Target, a DUF4890 domain-containing protein from Carboxylicivirga: MKKQILKLTMMICALALMTNVNAQKLSKKAQDAVKQEVTEMAQVMDLSQDQQNQMIELKTQLRLKNAKASKEHAKGSQELKDVRKANMQAYMADMKKVCTKEQMAKWQKHKKAQKNK

Starting antibody Fv: VH: EVQLQESGPSLVKPSQTLSLTCSVTGDSISSGNWSWIRKFPGNKLEYMGYIYYGRDPNYHPSLKSRISITRDTSKNQHYLQLSSVTTEDTATYYCANDSKGYWGEGTLVTVSA VL: DIVLTQSPATLSVTPGDSVSLSCRASQSVFKNLHWYQQKSHESPRLLIKYASTLHSGIPSRFSGSGSGTDFTLSINSVETEDFGMYFCQQGLYSPSTFGGGTKLEIK

This is the structural model for those sequences.
Amino acid sequence: MKKQILKLTMMICALALMTNVNAQKLSKKAQDAVKQEVTEMAQVMDLSQDQQNQMIELKTQLRLKNAKASKEHAKGSQELKDVRKANMQAYMADMKKVCTKEQMAKWQKHKKAQKNK
Amino acid sequence: EVQLQESGPSLVKPSQTLSLTCSVTGDSISSGNWSWIRKFPGNKLEYMGYIYYGRDPNYHPSLKSRISITRDTSKNQHYLQLSSVTTEDTATYYCANDSKGYWGEGTLVTVSA
Amino acid sequence: DIVLTQSPATLSVTPGDSVSLSCRASQSVFKNLHWYQQKSHESPRLLIKYASTLHSGIPSRFSGSGSGTDFTLSINSVETEDFGMYFCQQGLYSPSTFGGGTKLEIK
């Protein structure tokens, strides 16, 4: 009995890994929005090609995680707000690993100027 | 001042491996995007691939089976290896950090029997 | 692969003329389009980043415009040192691709 449960658990985990890697994808419209946003970041921050590719991936994952949160939690709920906040915090932490402090300062200055207009 | 210099053989025989070195001074290859680009006879440019610190290289799909881009940060050098060359690989080879506008002088490599 | 089509292939002008070089992408690259100059026996020289941002040290007679699929490099009052090849490059889609070039030559 315990051996059969362990085998099934291992198979489920393997299937979940395979389906998770292959199944999740943004719509064409959402992919284009990410690319447009990252092109603006790249121009402002002077991102290298690899930094651009990393930022496209990070923004894609943020959108996918937030779309999943919206399916799992009621609209306007505190649970949804908390998950979206955690997703944004993880995204910002990862962005700081991709971008230099100087690049981040340029981006923050740009965002501040946009807000004041 | 940042300078990039390609070095390696100017003549390679078909089926051999083309090996080039990019020596960088004035900046560290430990950060940024360090790439190889080639210019064929007839002025066609091809982006071969790049390496970025701490990540796997990104290669042109048509070269993926025979290209390798590596680095040695202690020497501040990065390297191109292109295996199984043919006469169609005859080109001027540049190393670059193209987003910063840094390019080497280029080195002509002829593939000929 | 994203195809970049440059026109004209050759542009013959007299110093002092103002000129425009065209680059058209096979699909939108947004503003992720860069311009290079390459003179005979020299490496490429970056002129314009992200369609319109002048690279450090490039004379202000160079300018760029466009987004999406249609891009223009303009040279206001061509100088003798400006003759050579001009290439566009898109940096959004992997692999990054270059246009076929425009030769700017003296009339």

The site was mostly helical, running from D32 to Q54, with D46, L47 and S48 in a loop. At the start, the light chain (LC) lay along D32 to D46 and reached Q49 and Q52, while the heavy chain (HC) covered the stretch from S48 to Q54. Antibody residues carry HC or LC and are numbered sequentially along each chain; unprefixed residues are the target's.

All structures and binding effects here were computed, not measured. Each mutant was compared with the baseline, the best design up to that point.

## Mutant 1

HC R55T, in CDR-H2, was predicted to impair binding severely. The arginine had rested against D50 and Q54 and formed a salt bridge with D50. Threonine is short and uncharged, so losing that bridge was a likely cause, though the mutant could not be placed reliably on the target.

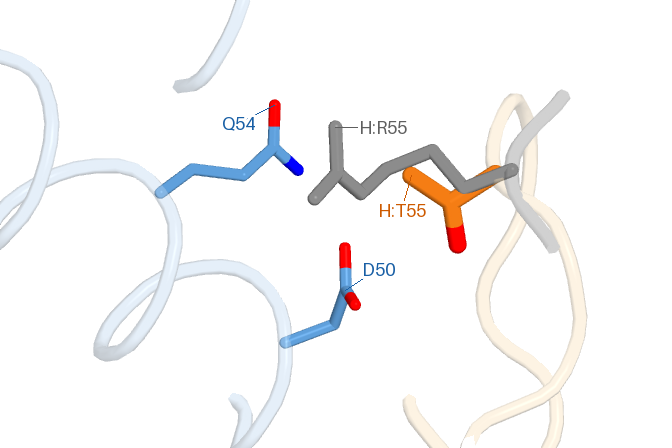
HC R55T overlaid on the earlier pose near D50 and Q54, with the old side chain gray, the new one orange and target residues blue. Throughout, dashed lines are the polar contacts of just the one model drawn; the text goes by what most predictions agree on, which may be fewer bonds.

## Mutant 2

With HC K100R, LC F30R and LC Y50L together, predicted binding was greatly reduced. HC K100 had made no lasting contact, but LC F30 had covered D32, K35 and Q36, and LC Y50 had lain against A42 and Q43 while hydrogen bonding to Q52. Removing the rings may have been costly, but no dependable pose emerged and no single change could be blamed.

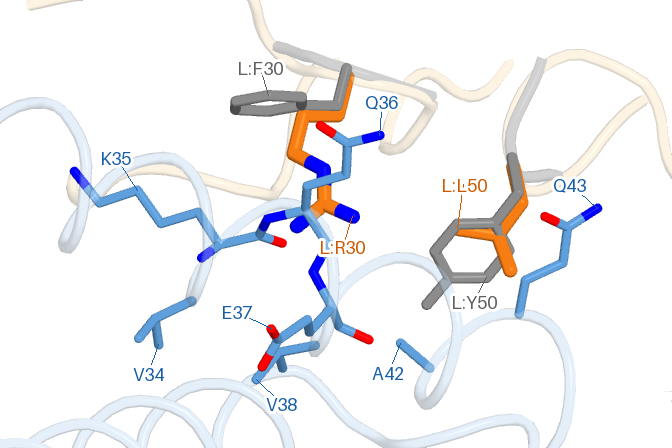
LC Y50L and LC F30R overlaid on the earlier pose near K35, Q36, A42 and Q43.

## Mutant 3

LC Y50F, in CDR-L2, was predicted to improve binding and became the baseline. The ring stayed against A42 and Q43, while the hydrogen bond to Q52 disappeared with the hydroxyl, and LC N32 lost contact with T39. These losses did not explain the gain, but suggested that the hydroxyl was dispensable.

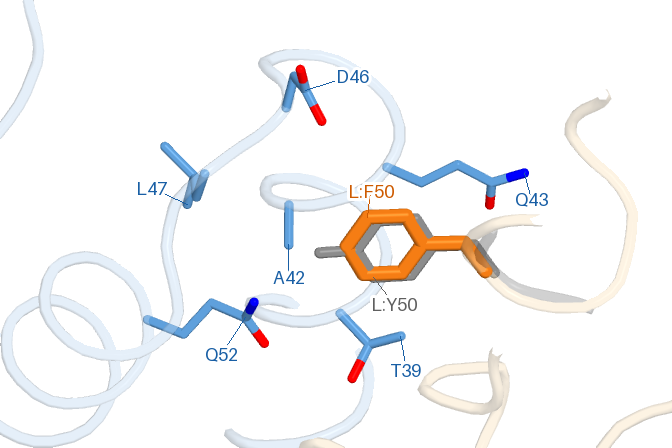
LC Y50F with A42, Q43 and Q52.

## Mutant 4

LC F50M sharply reduced predicted binding and was dropped. Methionine still reached A42 and Q43. Elsewhere, HC N33 and HC S99 gained contacts, but LC N32 lost its hydrogen bond to Q52 and HC R55 its packing against D50. A flexible chain may have supported the interface less well than a flat ring.

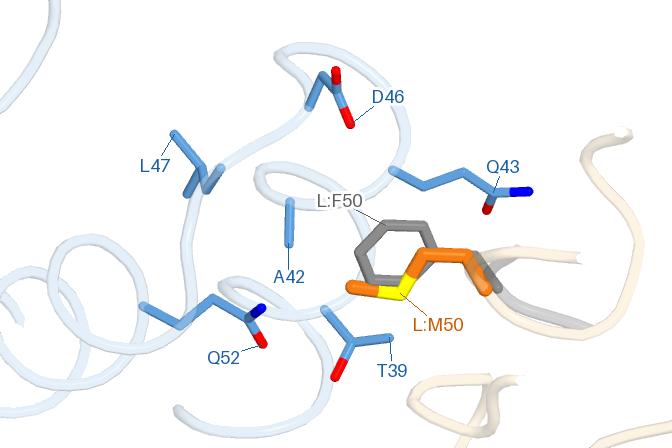
LC F50M with A42, Q43 and Q52.

## Mutant 5

LC F50Q was predicted to impair binding heavily. The modelled complex was too uncertain to read contacts from. A flexible, polar amide was probably a poor substitute for the ring over the methyl group of A42 and the aliphatic part of Q43.

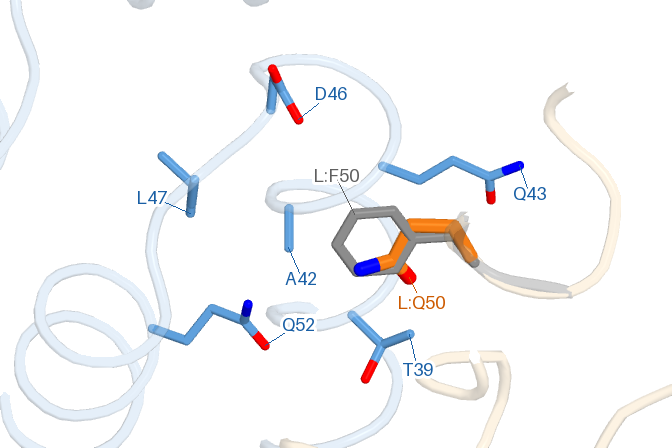
LC F50Q overlaid on the earlier pose near A42 and Q43.

## Mutant 6

Predicted binding was improved by LC Y93E, in CDR-L3, which joined LC F50 in the baseline. The tyrosine had leaned on K35 and hydrogen bonded to it; glutamate formed a salt bridge instead, plausibly a better match for the lysine's positive charge. HC N33 also gained a hydrogen bond to the D50 backbone, and LC N32 regained T39.

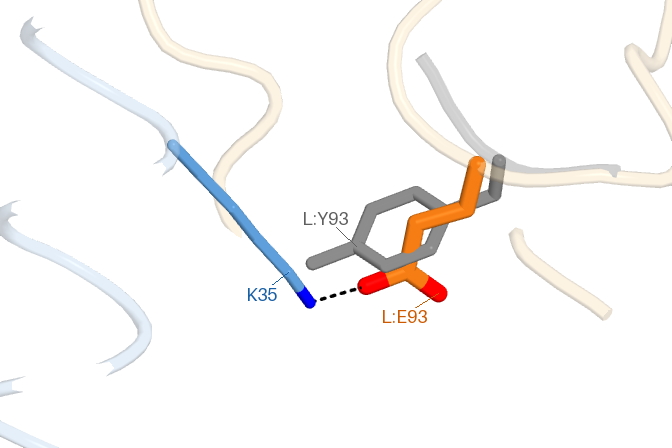
LC Y93E with K35.

## Mutant 7

Combining HC Y50F, HC N58S and LC F50W left predicted binding far weaker. HC Y50 had packed against Q49 and D50 and hydrogen bonded to D50 and N53, whereas phenylalanine only grazed D50. HC S58 lost a marginal contact with N53. LC W50 spread onto T39, while LC N32 lost T39 and LC T53 its bond to Q43. The missing hydroxyl or the bulkier ring could have been responsible; the changes were not separated.

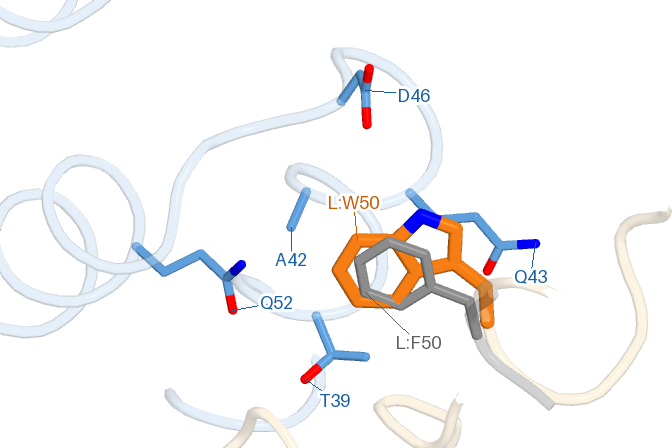
LC F50W with T39, A42 and Q43.

## Mutant 8

HC Y52F, in CDR-H2, left predicted binding essentially unchanged and was not adopted. Phenylalanine kept the contact with D50 and added Q51, while HC N33 lost its hydrogen bond to S48. The hydroxyl here seemed to contribute little.

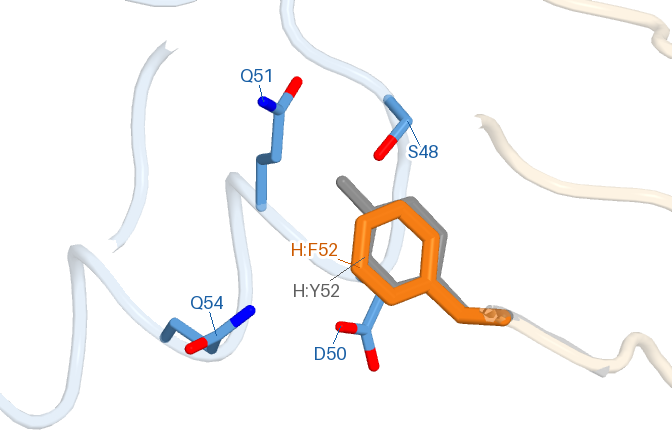
HC Y52F with S48, D50 and Q51.

## Mutant 9

HC Y52F with LC N32T and LC T53G was predicted to impair binding. HC F52 stayed on D50. In CDR-L1, LC T32 kept the hydrogen bond to Q52 but left T39. LC G53 had no side chain to bond with Q43, and the LC G91 backbone lost its bond to Q49. Since HC Y52F alone had been neutral, the LC changes were the likelier cause.

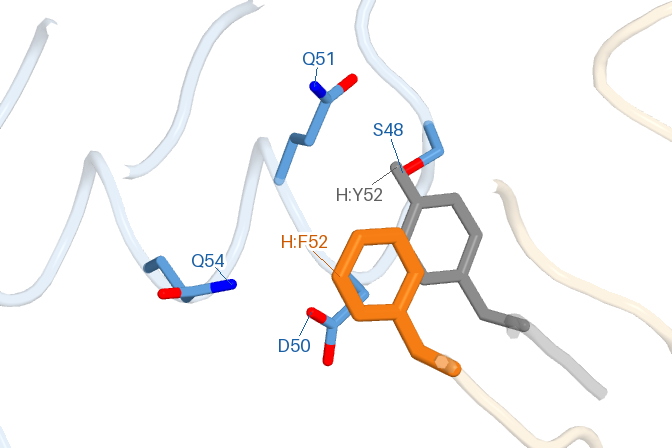
HC Y52F with D50, Q51 and Q54.

## Mutant 10

Predicted binding fell steeply with LC K49N. This framework lysine had formed a salt bridge with D46 in the target's loop, which the shorter, neutral asparagine could not replace. Hydrogen bonds from HC N33 to S48 and D50, and from HC Y50 to D50, also vanished, suggesting that the bridge helped seat both chains.

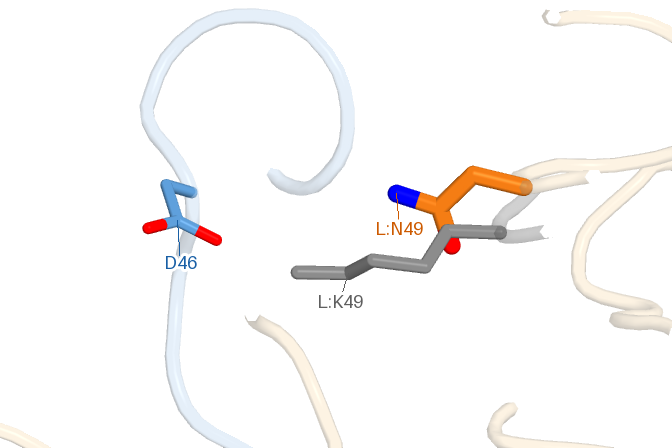
LC K49N with D46.

## Mutant 11

The reversion LC F50Y made no clear difference to predicted binding, so the baseline kept phenylalanine. Tyrosine held A42 and Q43, added T39 and restored the hydrogen bond to Q52. The earlier advantage of phenylalanine thus did not recur with LC E93 present.

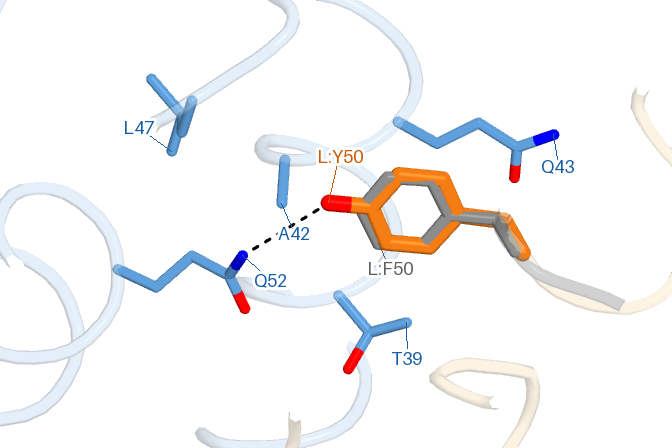
LC F50Y near T39, A42, Q43 and Q52, with the old binder overlaid on the new pose.

## Mutant 12

HC Y50N, in CDR-H2, was predicted to impair binding greatly. Asparagine retained none of the tyrosine's contacts with Q49, D50 and N53. HC N33 lost its bonds to S48 and D50, and HC R55 lost packing against D50, though it gained a bond to Q54. Polarity apparently was not enough without the ring's reach.

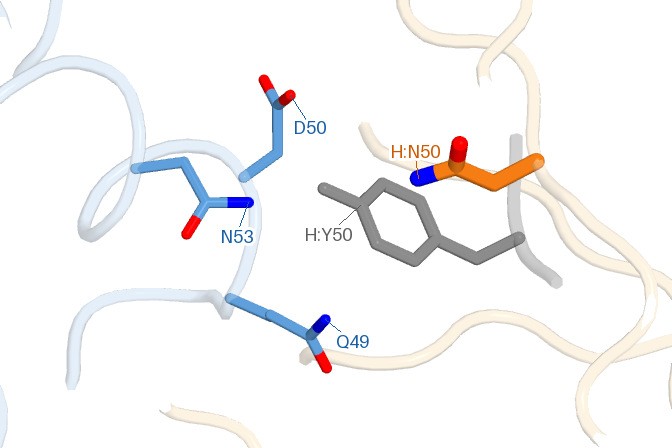
HC Y50N with Q49, D50 and N53.

## Mutant 13

With LC F50S, predicted binding was much reduced. Serine touched Q43 but no longer A42, and a new bond from the LC G91 backbone to Q52 did not compensate. The small side chain presumably covered too little of the helix.

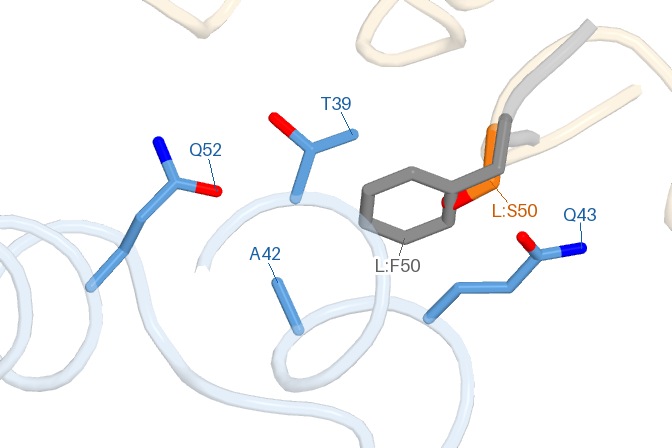
LC F50S with A42, Q43 and Q52.

## Mutant 14

LC E93K was predicted to impair binding and was discarded. The salt bridge with K35 disappeared, and the new lysine found no stable partner. This fitted a preference for negative charge opposite K35.

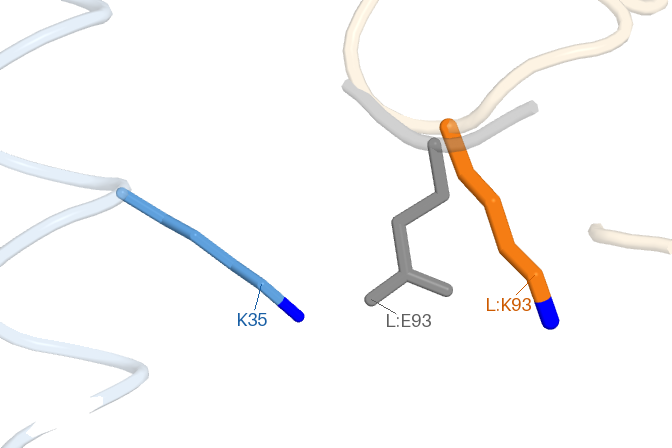
LC E93K with K35.

## Mutant 15

HC Y52F, LC N32P and LC S94N together improved predicted binding, and all entered the baseline. HC F52 lay against D50 and Q51. LC P32 packed against T39 and Q52, giving up the asparagine's hydrogen bond to Q52, and LC N94 brushed Q49, where serine had made no regular contact.

LC K31 gained contact with T39 and a bond to Q43, which also bonded to the LC F50 backbone. Bonds from HC N33 to D50, HC Y50 to N53 and LC G91 to Q49 were lost. Proline may have stiffened CDR-L1 in a useful shape, but its effect was not isolated.

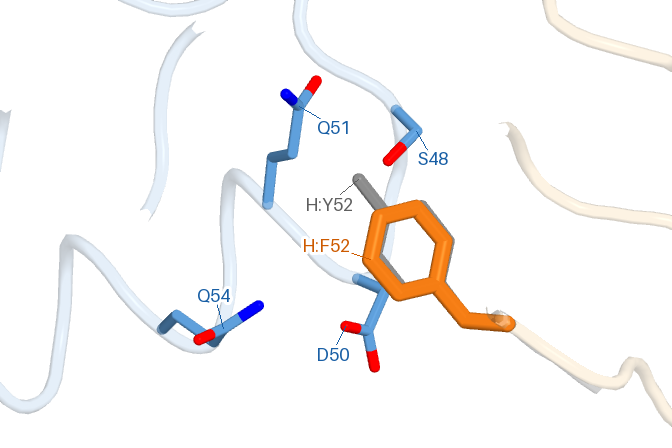
HC Y52F with S48, D50 and Q51.

## Mutant 16

LC F30H, LC P32N and LC F50Y were jointly predicted to impair binding severely. LC H30 kept the phenylalanine's contacts with D32, K35, Q36 and T39 and added a bond to the D32 backbone. LC N32 and LC Y50 each bonded to Q52. However, LC K31 lost T39 and Q43, the LC 50 backbone lost Q43, and HC Y50 lost its bond to D50. The new hydrogen bonds may not have repaid these losses; no change could be singled out.

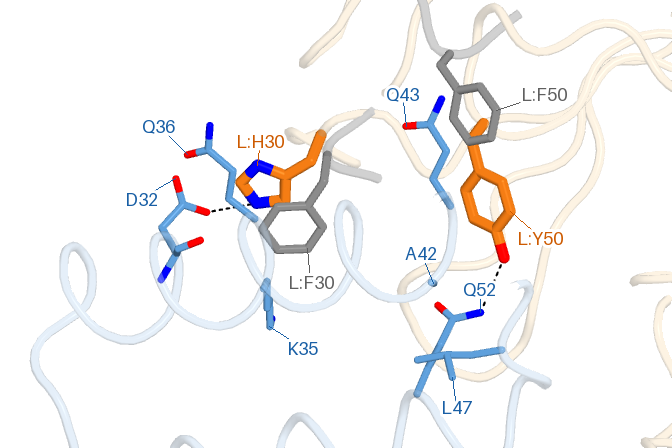
LC F50Y and LC F30H with D32, K35, Q36, A42, Q43 and Q52.

## What the predictions favored

Mutant 15 was the best overall, with a confidently modelled interface and far better predicted binding than the start. It carried HC Y52F, LC N32P, LC Y50F, LC Y93E and LC S94N.

Final Fv: VH: EVQLQESGPSLVKPSQTLSLTCSVTGDSISSGNWSWIRKFPGNKLEYMGYIFYGRDPNYHPSLKSRISITRDTSKNQHYLQLSSVTTEDTATYYCANDSKGYWGEGTLVTVSA VL: DIVLTQSPATLSVTPGDSVSLSCRASQSVFKPLHWYQQKSHESPRLLIKFASTLHSGIPSRFSGSGSGTDFTLSINSVETEDFGMYFCQQGLENPSTFGGGTKLEIK

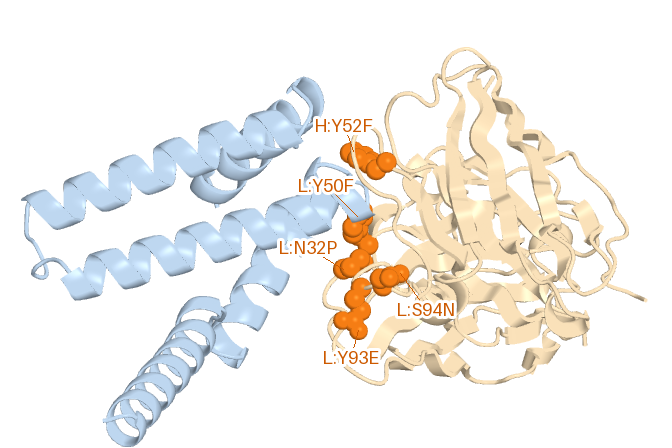
The final complex, with the target pale blue, the antibody pale orange and side chains that differ from the start as orange spheres.

The predictions favored positive side chains facing the target's aspartates: HC R55 at D50 and LC K49 at D46. Opposite K35 they preferred glutamate at LC 93 to tyrosine or lysine, although that salt bridge was not among the final model's contacts.

They also favored aromatic rings: phenylalanine or tyrosine at LC 50 over A42 and Q43, tyrosine at HC 50 bonding to D50, and either ring at HC 52. LC F30 along D32 to T39, LC P32 against T39 and Q52, and LC T53 at Q43 belonged to the best design, but were varied only in combination.

The changes to avoid, by these predictions, were short neutral replacements for the salt-bridging residues, methionine, glutamine or serine at LC 50, asparagine at HC 50, and lysine facing K35. Extra hydrogen bonds alone were no assurance of better predicted binding.